# Reading a thioredoxin minibinder, side chain by side chain

The target is a thioredoxin from the bacterial candidate phyla: MKEQESATADNPLSKALKSKRPVLADFGRGTCIPCKMMQPILEKLQKEYAGKAEVLIIDVGEYAALARKYKIMMIPTQIFFDPSGKEVYRHQGFMPEQDIIAQLKKMGVE

The starting design is a helical minibinder of 78 residues: DEEEEAIKVLRKIIRLLKEIERRSSSYAIINQADGLQTAIEFFLEEVANGGASESEIRRYSRYYQRLAKEILKAAAAQ

Folding the sequences together gives this model.
Amino acid sequence: MKEQESATADNPLSKALKSKRPVLADFGRGTCIPCKMMQPILEKLQKEYAGKAEVLIIDVGEYAALARKYKIMMIPTQIFFDPSGKEVYRHQGFMPEQDIIAQLKKMGVE
Amino acid sequence: DEEEEAIKVLRKIIRLLKEIERRSSSYAIINQADGLQTAIEFFLEEVANGGASESEIRRYSRYYQRLAKEILKAAAAQ
């Protein structure tokens, strides 16, 4: 099976990984309470880290194949990728803004 | 049949999580239960669509059971 074909330009994570910047991808669903709590945090960080890190909000229903590829078993799940596209950390459940900022600092992002 | 039993267990877990959400006074516990409930519901959709292998169904079911037990423990400590 050629799964590489599903990584087209329409895949938001594959686009972000091409940026060669650190990536934070939040996998969730808009009906999930802790996912809703994540959204304002992620939108704020998306603005604050523009040009420094890619911050993505990915709906698992809309991108089911992508969610399965990354073995998303709990929502929300945050996955952090370094500039080479390597997953370096993941967190399951609600992740406070302070913890996200701390993880990005560990990855060299201010 | 193992698949059918796993589905029955997962549906029972969903009912349990909904009860925890209704009765708990802790936002942290409610949020954990809601997130797990939503994840299990999504997984069951994938199973119904043929999107999960038998080994995945077994693995995810065990994982969901473990997480549900942790939430139950936290709720009981209230």
């Amino acid at each position: 099976m050629k799964e590489q074909e599903s990584a087209t330009a329409d895949n938001p994570l594959s686009k972000a990984l091409k940026s060669k910047r650190p990536v934070l991808a939040d996998f969730g669903r808009g009906t999930c309470i802790p996912c809703k709590m994540m959204q304002p945090i992620l939108e704020k960080l998306q603005k604050e880290y523009a040009g420094k890190a890619e911050v993505l909000i990915i709906d698992v229903g809309e991108y089911a194949a992508l969610a399965r590829k990354y073995k998303i078993m709990m929502i929300p799940t945050q996955i952090f990728f370094d500039p080479s596209g390597k997953e370096v950390y993941r967190h399951q459940g609600f992740m406070p803004e302070q913890d996200i900022i701390a993880q990005l600092k560990k990855m060299g992002v201010e | 049949d193992e698949e059918e039993e796993a589905i029955k267990v997962l549906r029972k877990i969903i009912r349990l999580l909904k009860e925890i959400e209704r009765r708990s006074s802790s936002y942290a516990i409610i949020n954990q239960a809601d997130g797990l409930q939503t994840a299990i519901e999504f997984f069951l959709e994938e199973v119904a669509n043929g999107g999960a292998s038998e080994s995945e169904i077994r693995r995810y079911s065990r994982y969901y059971q473990r997480l549900a037990k942790e939430i139950l423990k936290a709720a009981a400590a209230q």

The site on the target includes a hydrophobic loop (Met73, Met74 and Ile75), a neighboring patch around Val60 and Ala64, and the stretch from Cys32 to Pro34. Two target arginines, Arg29 and Arg68, add positive charge. The binder meets this surface mainly with its second and third helices.

All structures and binding outcomes here come from computer prediction, and none has been measured. Each round is compared with the reference, the best design up to that point. Substitutions always refer to the binder.

## Round 1: Gly35Ile, Gly51Asp, Tyr60Leu

This combination is predicted to be strongly deleterious. The variant has no reliable bound structure, leaving only the old contacts as clues. Gly35, in helix 2, lies close to the target's Cys32, Pro34, Met74 and Ile75, where a branched side chain may not fit. The backbone of loop residue Gly51 hydrogen-bonds to target Arg68, and Tyr60, in helix 3, rests on target Met73. Any of the changes could be responsible.

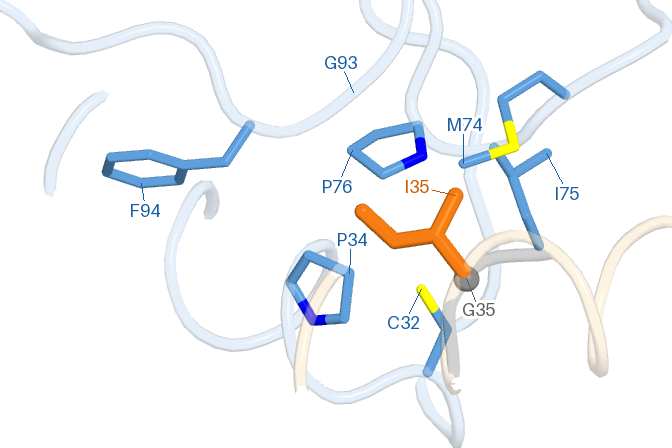
Gly35Ile overlaid on the reference pose near Cys32, Pro34, Met74 and Ile75, with the old residue gray, the new one orange and target residues blue. Here and below, any dashes link polar atoms that lie close in one sampled model; the text goes by what most predictions agree on, which may be fewer bonds.

## Round 2: Leu36Gln, Glu46Phe

The predicted effect is deleterious, and the binder's placement becomes uncertain. Both positions are in helix 2. Leu36 packs against target Met74, a partner less suited to polar glutamine, while phenylalanine at 46 removes a negative charge near target Arg68.

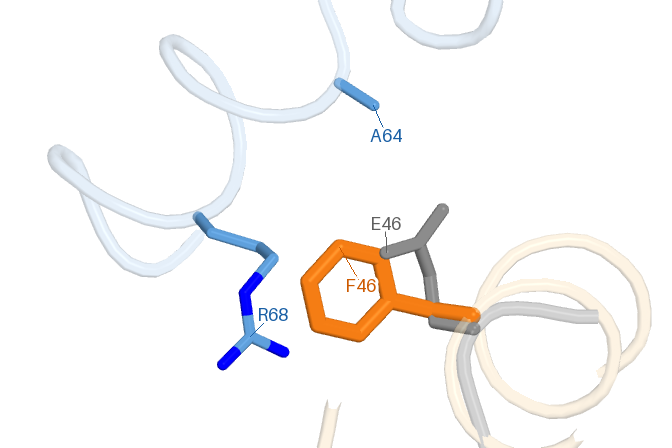
Glu46Phe overlaid on the reference pose beside target Ala64 and Arg68.

## Round 3: Asp34Ser, Tyr60Arg

Together, these are predicted to be strongly beneficial, and the variant becomes the reference. Ser34, in helix 2, keeps the aspartate's hydrogen bond to the backbone of target Ile33 and still packs on that residue, though no longer on Pro34. Arg60 takes over the tyrosine's contact with target Met73.

Helix 2 also gains contacts: Thr38 with target Arg29, Ala39 with Ile75, and Phe42 with Ala67. A smaller, uncharged residue at 34 may let the helix settle more closely, but neither substitution is tested alone.

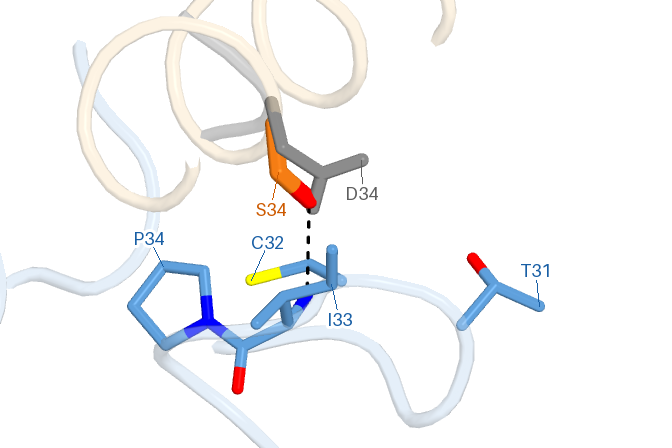
Asp34Ser beside target Cys32, Ile33 and Pro34.

## Round 4: Glu45Ile, Tyr63Phe

This pair is predicted to be strongly deleterious, with no dependable pose. In the reference, Glu45 of helix 2 forms a salt bridge with target Arg29, which isoleucine cannot do. Tyr63, in helix 3, lies against target Met73 and Met74. Phenylalanine preserves its ring, making the lost charge the likelier cause.

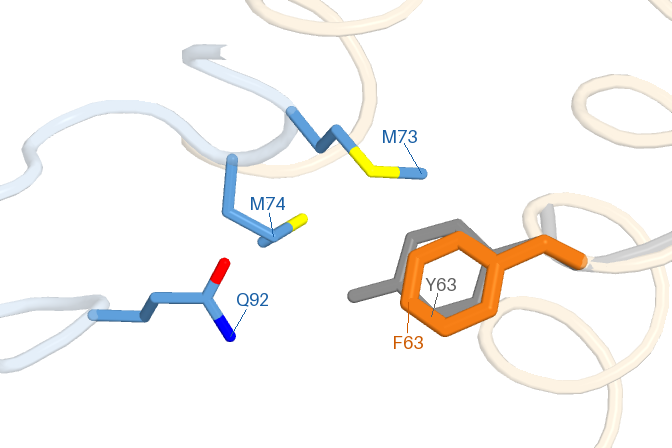
Tyr63Phe overlaid on the reference pose near target Met73, Met74 and Gln92.

## Round 5: Phe42Glu, Glu46Asp

Prediction marks these as strongly deleterious. Phe42 covers the target's Val60, Ala64, Ala67 and Ile75. Glutamate retains only Val60 from that patch and pairs with Arg29, while the binder loses its Glu45 salt bridge and the contact between Ala39 and target Ile75. Asp46 still pairs with target Arg68 but no longer packs against it. The new salt bridge seems a poor exchange for hydrophobic coverage.

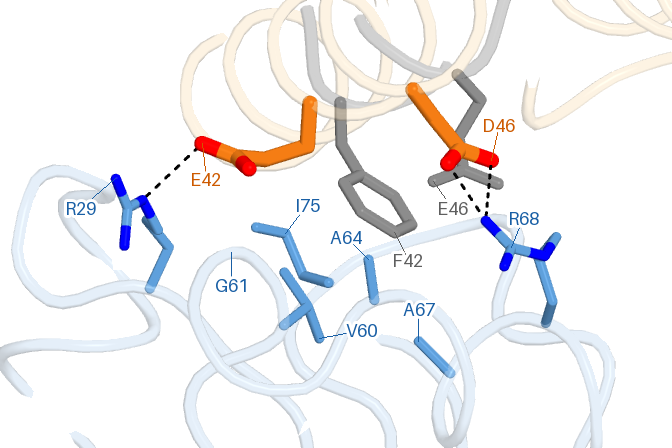
Phe42Glu and Glu46Asp among target Arg29, Val60, Ala64, Ala67, Arg68 and Ile75.

## Round 6: Asn31Tyr, Glu45Asn

A strongly deleterious result is predicted, without a trustworthy bound structure. Asn31, early in helix 2, sits against target Pro34, where tyrosine could be too bulky. Neutral Asn45 also cannot supply the salt bridge to target Arg29.

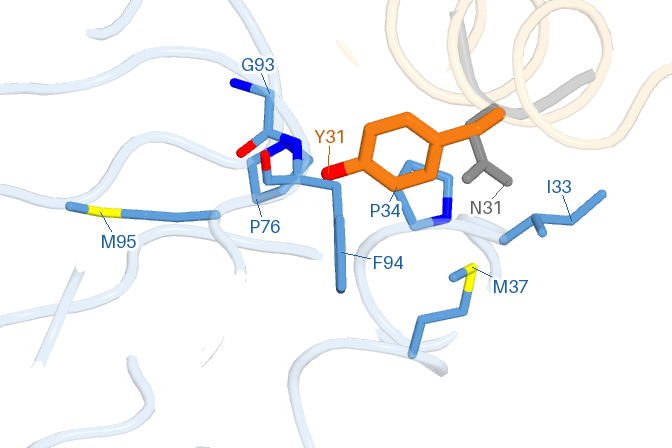
Asn31Tyr overlaid on the reference pose near target Ile33, Pro34 and Met37.

## Round 7: Phe42Leu, Tyr64Trp

Although chemically conservative, the pair is predicted to be strongly deleterious. Leu42 touches target Arg29 and leaves the patch that phenylalanine covered. Trp64, in helix 3, keeps the tyrosine's hydrogen bond to the backbone of target Met73. Meanwhile, the binder's Leu36 and Ala39 lose Met74, and Ala39 also loses Ile75. Hydrophobicity alone may not suffice at 42, though the larger ring at 64 could also displace helix 2.

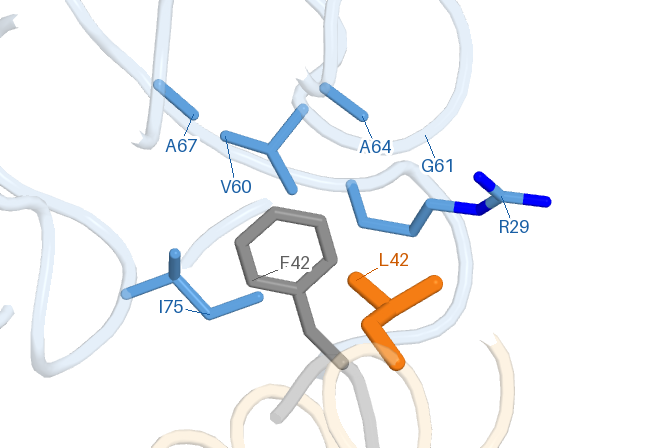
Phe42Leu near target Arg29, Val60, Ala64, Ala67 and Ile75.

## Round 8: Thr38Ala, Ala39Gly

Trimming these helix 2 residues is predicted to be deleterious. Ala38 keeps the target's Cys32 and Ile75 but loses Arg29. Gly39 only grazes Met74 and Ile75, where alanine was packed, and glycine also tends to destabilize helices. Hydrogen bonds gained from the Gly51 backbone to target Arg68 and from Tyr63 to target Gln92 apparently do not compensate.

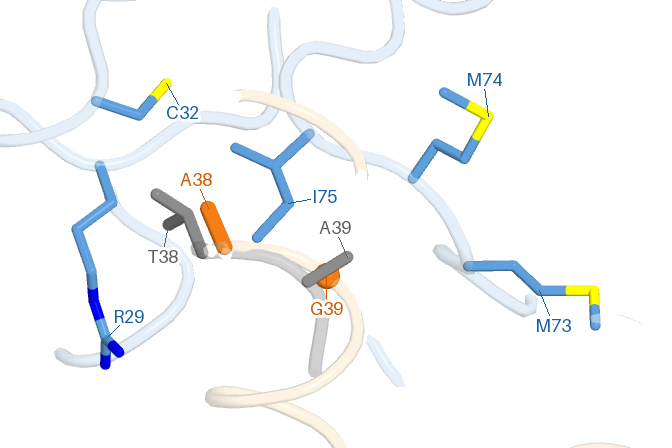
Thr38Ala and Ala39Gly facing target Arg29, Cys32, Met74 and Ile75.

## Round 9: Ala52Leu, Tyr63Phe, Leu67Lys

The trio is predicted to be beneficial, and all three carry forward. Leu52, in the loop, brushes target Arg68, which alanine did not steadily reach. Phe63 holds on to both target methionines, and Tyr64 adds packing against Met73. Lys67, in helix 3, gives up the leucine's contact with Met74. The credit cannot be divided, but Phe63 is evidently tolerated here, adding suspicion to Glu45Ile in round 4.

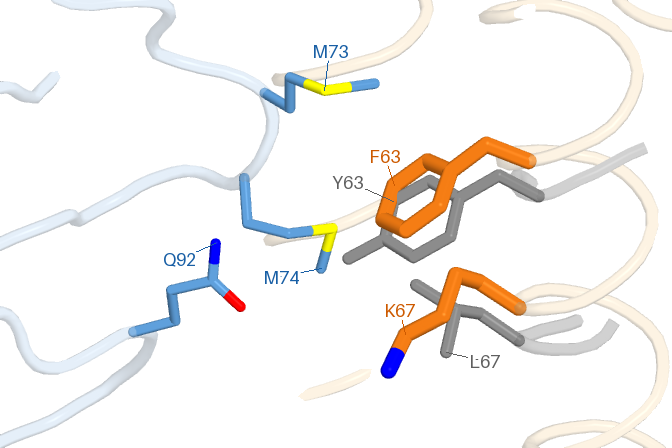
Tyr63Phe and Leu67Lys near target Met73, Met74 and Gln92.

## Round 10: Ser34Ala, Phe63Tyr

These small changes are predicted to be strongly deleterious. Ala34 still touches target Ile33 but has no hydroxyl to bond with its backbone. Tyr63 keeps the same methionine contacts as phenylalanine and was present in earlier references, so the missing hydrogen bond is the more plausible explanation.

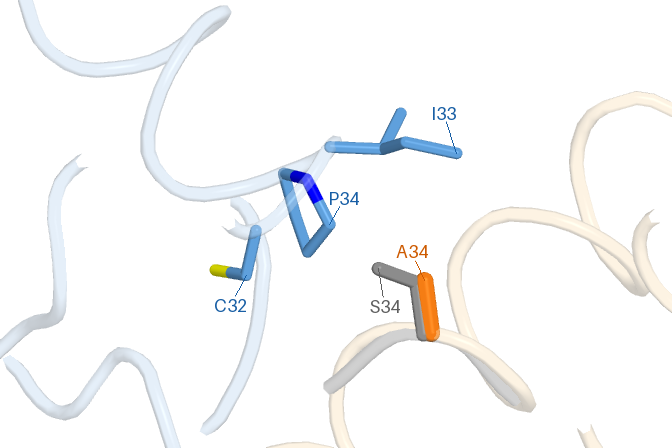
Ser34Ala beside target Cys32, Ile33 and Pro34.

## Round 11: Ala39Leu, Glu46Gly, Phe63Trp

The prediction is strongly deleterious, and no convincing pose emerges. Leucine and tryptophan both add bulk where the binder already meets the target's Met73 to Ile75 loop, so crowding is possible. Gly46 removes the salt bridge with target Arg68 and may loosen helix 2.

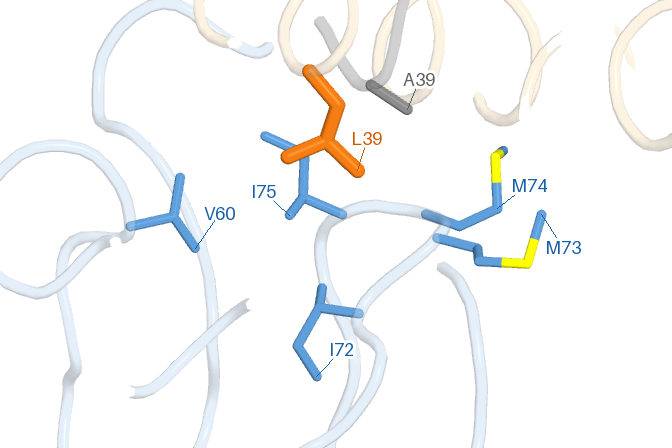
Ala39Leu near target Val60, Met73, Met74 and Ile75.

## Round 12: Glu21Pro, Glu45Asn

This variant's substitutions are predicted to be deleterious. Pro21 packs on target Ile33, which glutamate only skimmed, but proline may strain helix 1. Asn45 loses target Arg29 and finds no lasting partner, while Phe42 slips off target Ile75. As in rounds 4 and 6, removing the charge at 45 accompanies a setback.

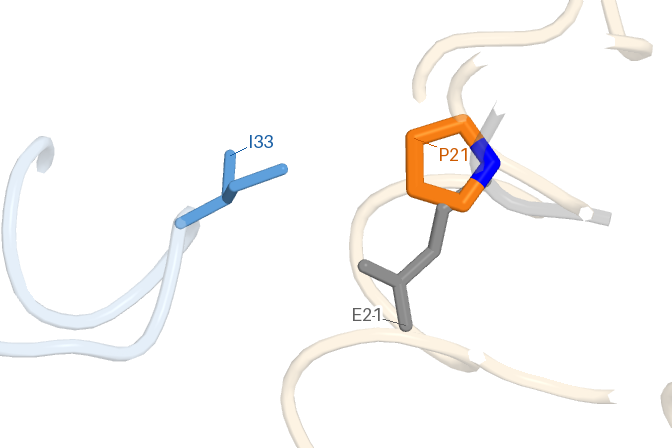
Glu21Pro beside target Ile33.

## Round 13: Tyr27Lys, Gly51Ala

A beneficial effect is predicted, and both substitutions join the reference. Ala51 packs against target Arg68, which glycine hardly reached, probably because its methyl group can rest on the arginine's long side chain. Position 27, in helix 2, has no steady target contact before or after, so contacts cannot explain any contribution from lysine.

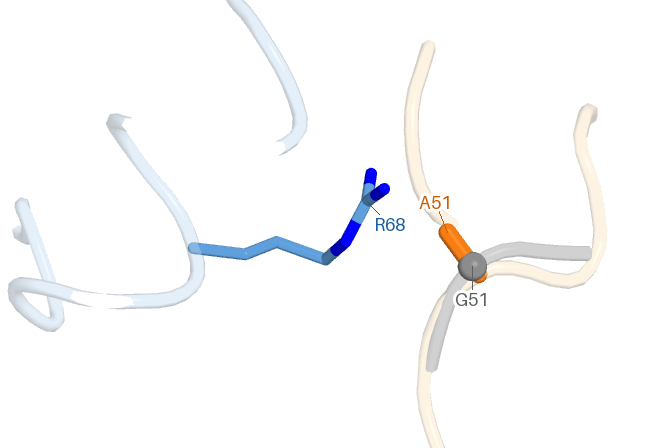
Gly51Ala beside target Arg68.

## Round 14: Thr38Ser, Arg59Glu

These are predicted to be neutral, so the reference stands. Ser38 keeps target Ile75 but drops Arg29 and Cys32, at no evident net cost. Position 59, in helix 3, makes no lasting target contact with either charge.

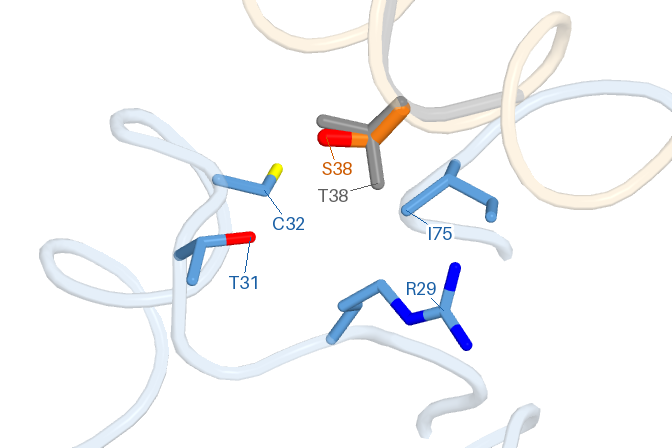
Thr38Ser near target Arg29, Cys32 and Ile75.

## Round 15: Thr38Ser, Ser53Asp

Again the predicted outcome is neutral, and neither change is kept. Ser38 once more touches only target Ile75, and loop position 53 stays clear of the target. Seeing this with different companion substitutions suggests that the threonine's methyl group is dispensable.

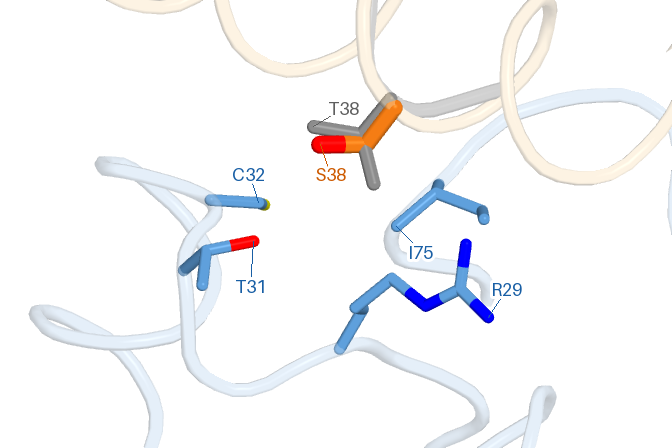
Thr38Ser with target Arg29, Thr31, Cys32 and Ile75.

## Round 16: Glu21Gln, Asn49Lys, Ser53Asp

The set is predicted to be neutral and is not retained. Of the original residues, none steadily engages the target. Gln21 now grazes target Ile33, and Asp53 remains out of contact. Lys49, at the end of helix 2, brings positive charge near target Arg68, but its flexibility may soften the repulsion.

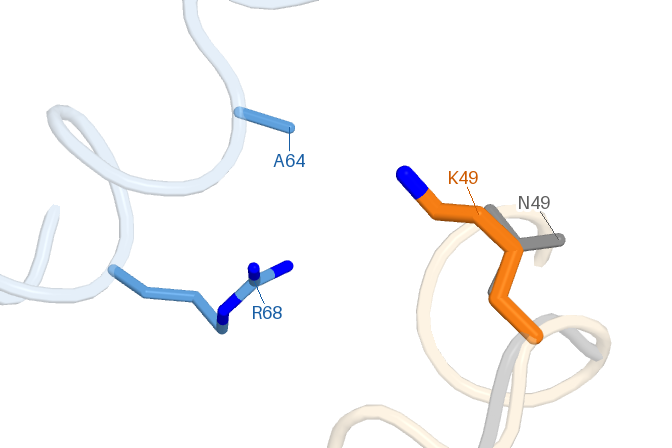
Asn49Lys near target Ala64 and Arg68.

## Round 17: Gly35Lys, Phe63Tyr, Tyr64Asn

This combination is predicted to be strongly deleterious, leaving the pose unresolved. Lys35 puts a long, charged chain where glycine nearly meets the target's Pro34 and Ile75. Asn64 removes the ring that packs on target Met73 and is probably too short to reach its backbone. Tyr63, which kept its methionine contacts in round 10, is a less obvious suspect.

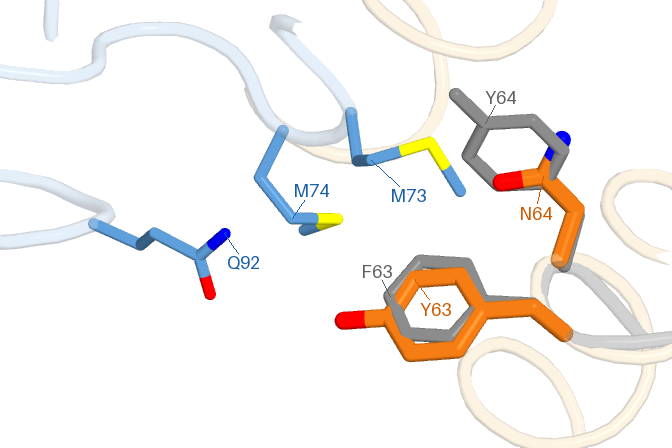
Phe63Tyr and Tyr64Asn overlaid on the reference pose near target Met73, Met74 and Gln92.

## What this target wants

The best design overall comes from round 13: DEEEEAIKVLRKIIRLLKEIERRSSSKAIINQASGLQTAIEFFLEEVANGALSESEIRRRSRFYQRKAKEILKAAAAQ

It carries Tyr27Lys, Asp34Ser, Gly51Ala, Ala52Leu, Tyr60Arg, Tyr63Phe and Leu67Lys. It is predicted to bind far better than the starting design, with a confidently modelled interface.

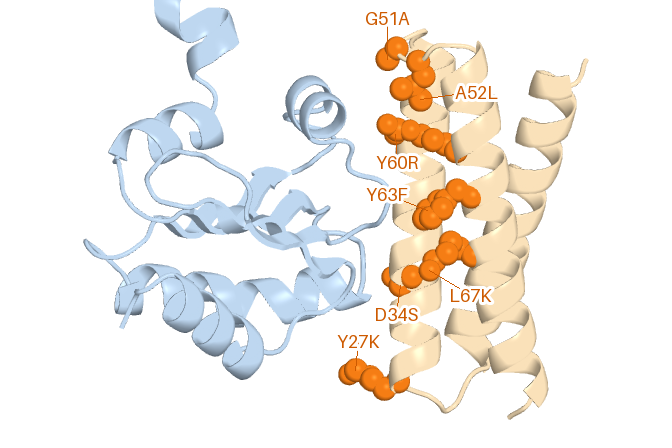
The final complex, with the target pale blue, the binder pale orange and side chains that differ from the start shown as orange spheres.

Because substitutions came in groups, the preferences at individual positions are inferences. The predictions favor a closely fitted binder helix 2, with Phe42 over the target's Val60 patch, Leu36 against Met74, and a small Ala39 against Met74 and Ile75. Position 35 appears best left as glycine, while 38 accepts threonine or serine. In helix 3, Arg60 and the aromatic rings of Phe63 and Tyr64 cover target Met73, with Tyr64 also bonding to its backbone.

Around this core, the predictions favor a small hydrogen-bonding residue at 34 for the target's Ile33 backbone, with Asn31 resting on Pro34. Glutamates at 45 and 46 pair with target Arg29 and Arg68, and nonpolar Ala51 and Leu52 pack against the latter.

The predictions disfavor adding bulk at binder positions 31, 35 and 39, shrinking Ala39 to glycine, replacing the ring at 42, or giving up the polar links at 34, 45 and 46.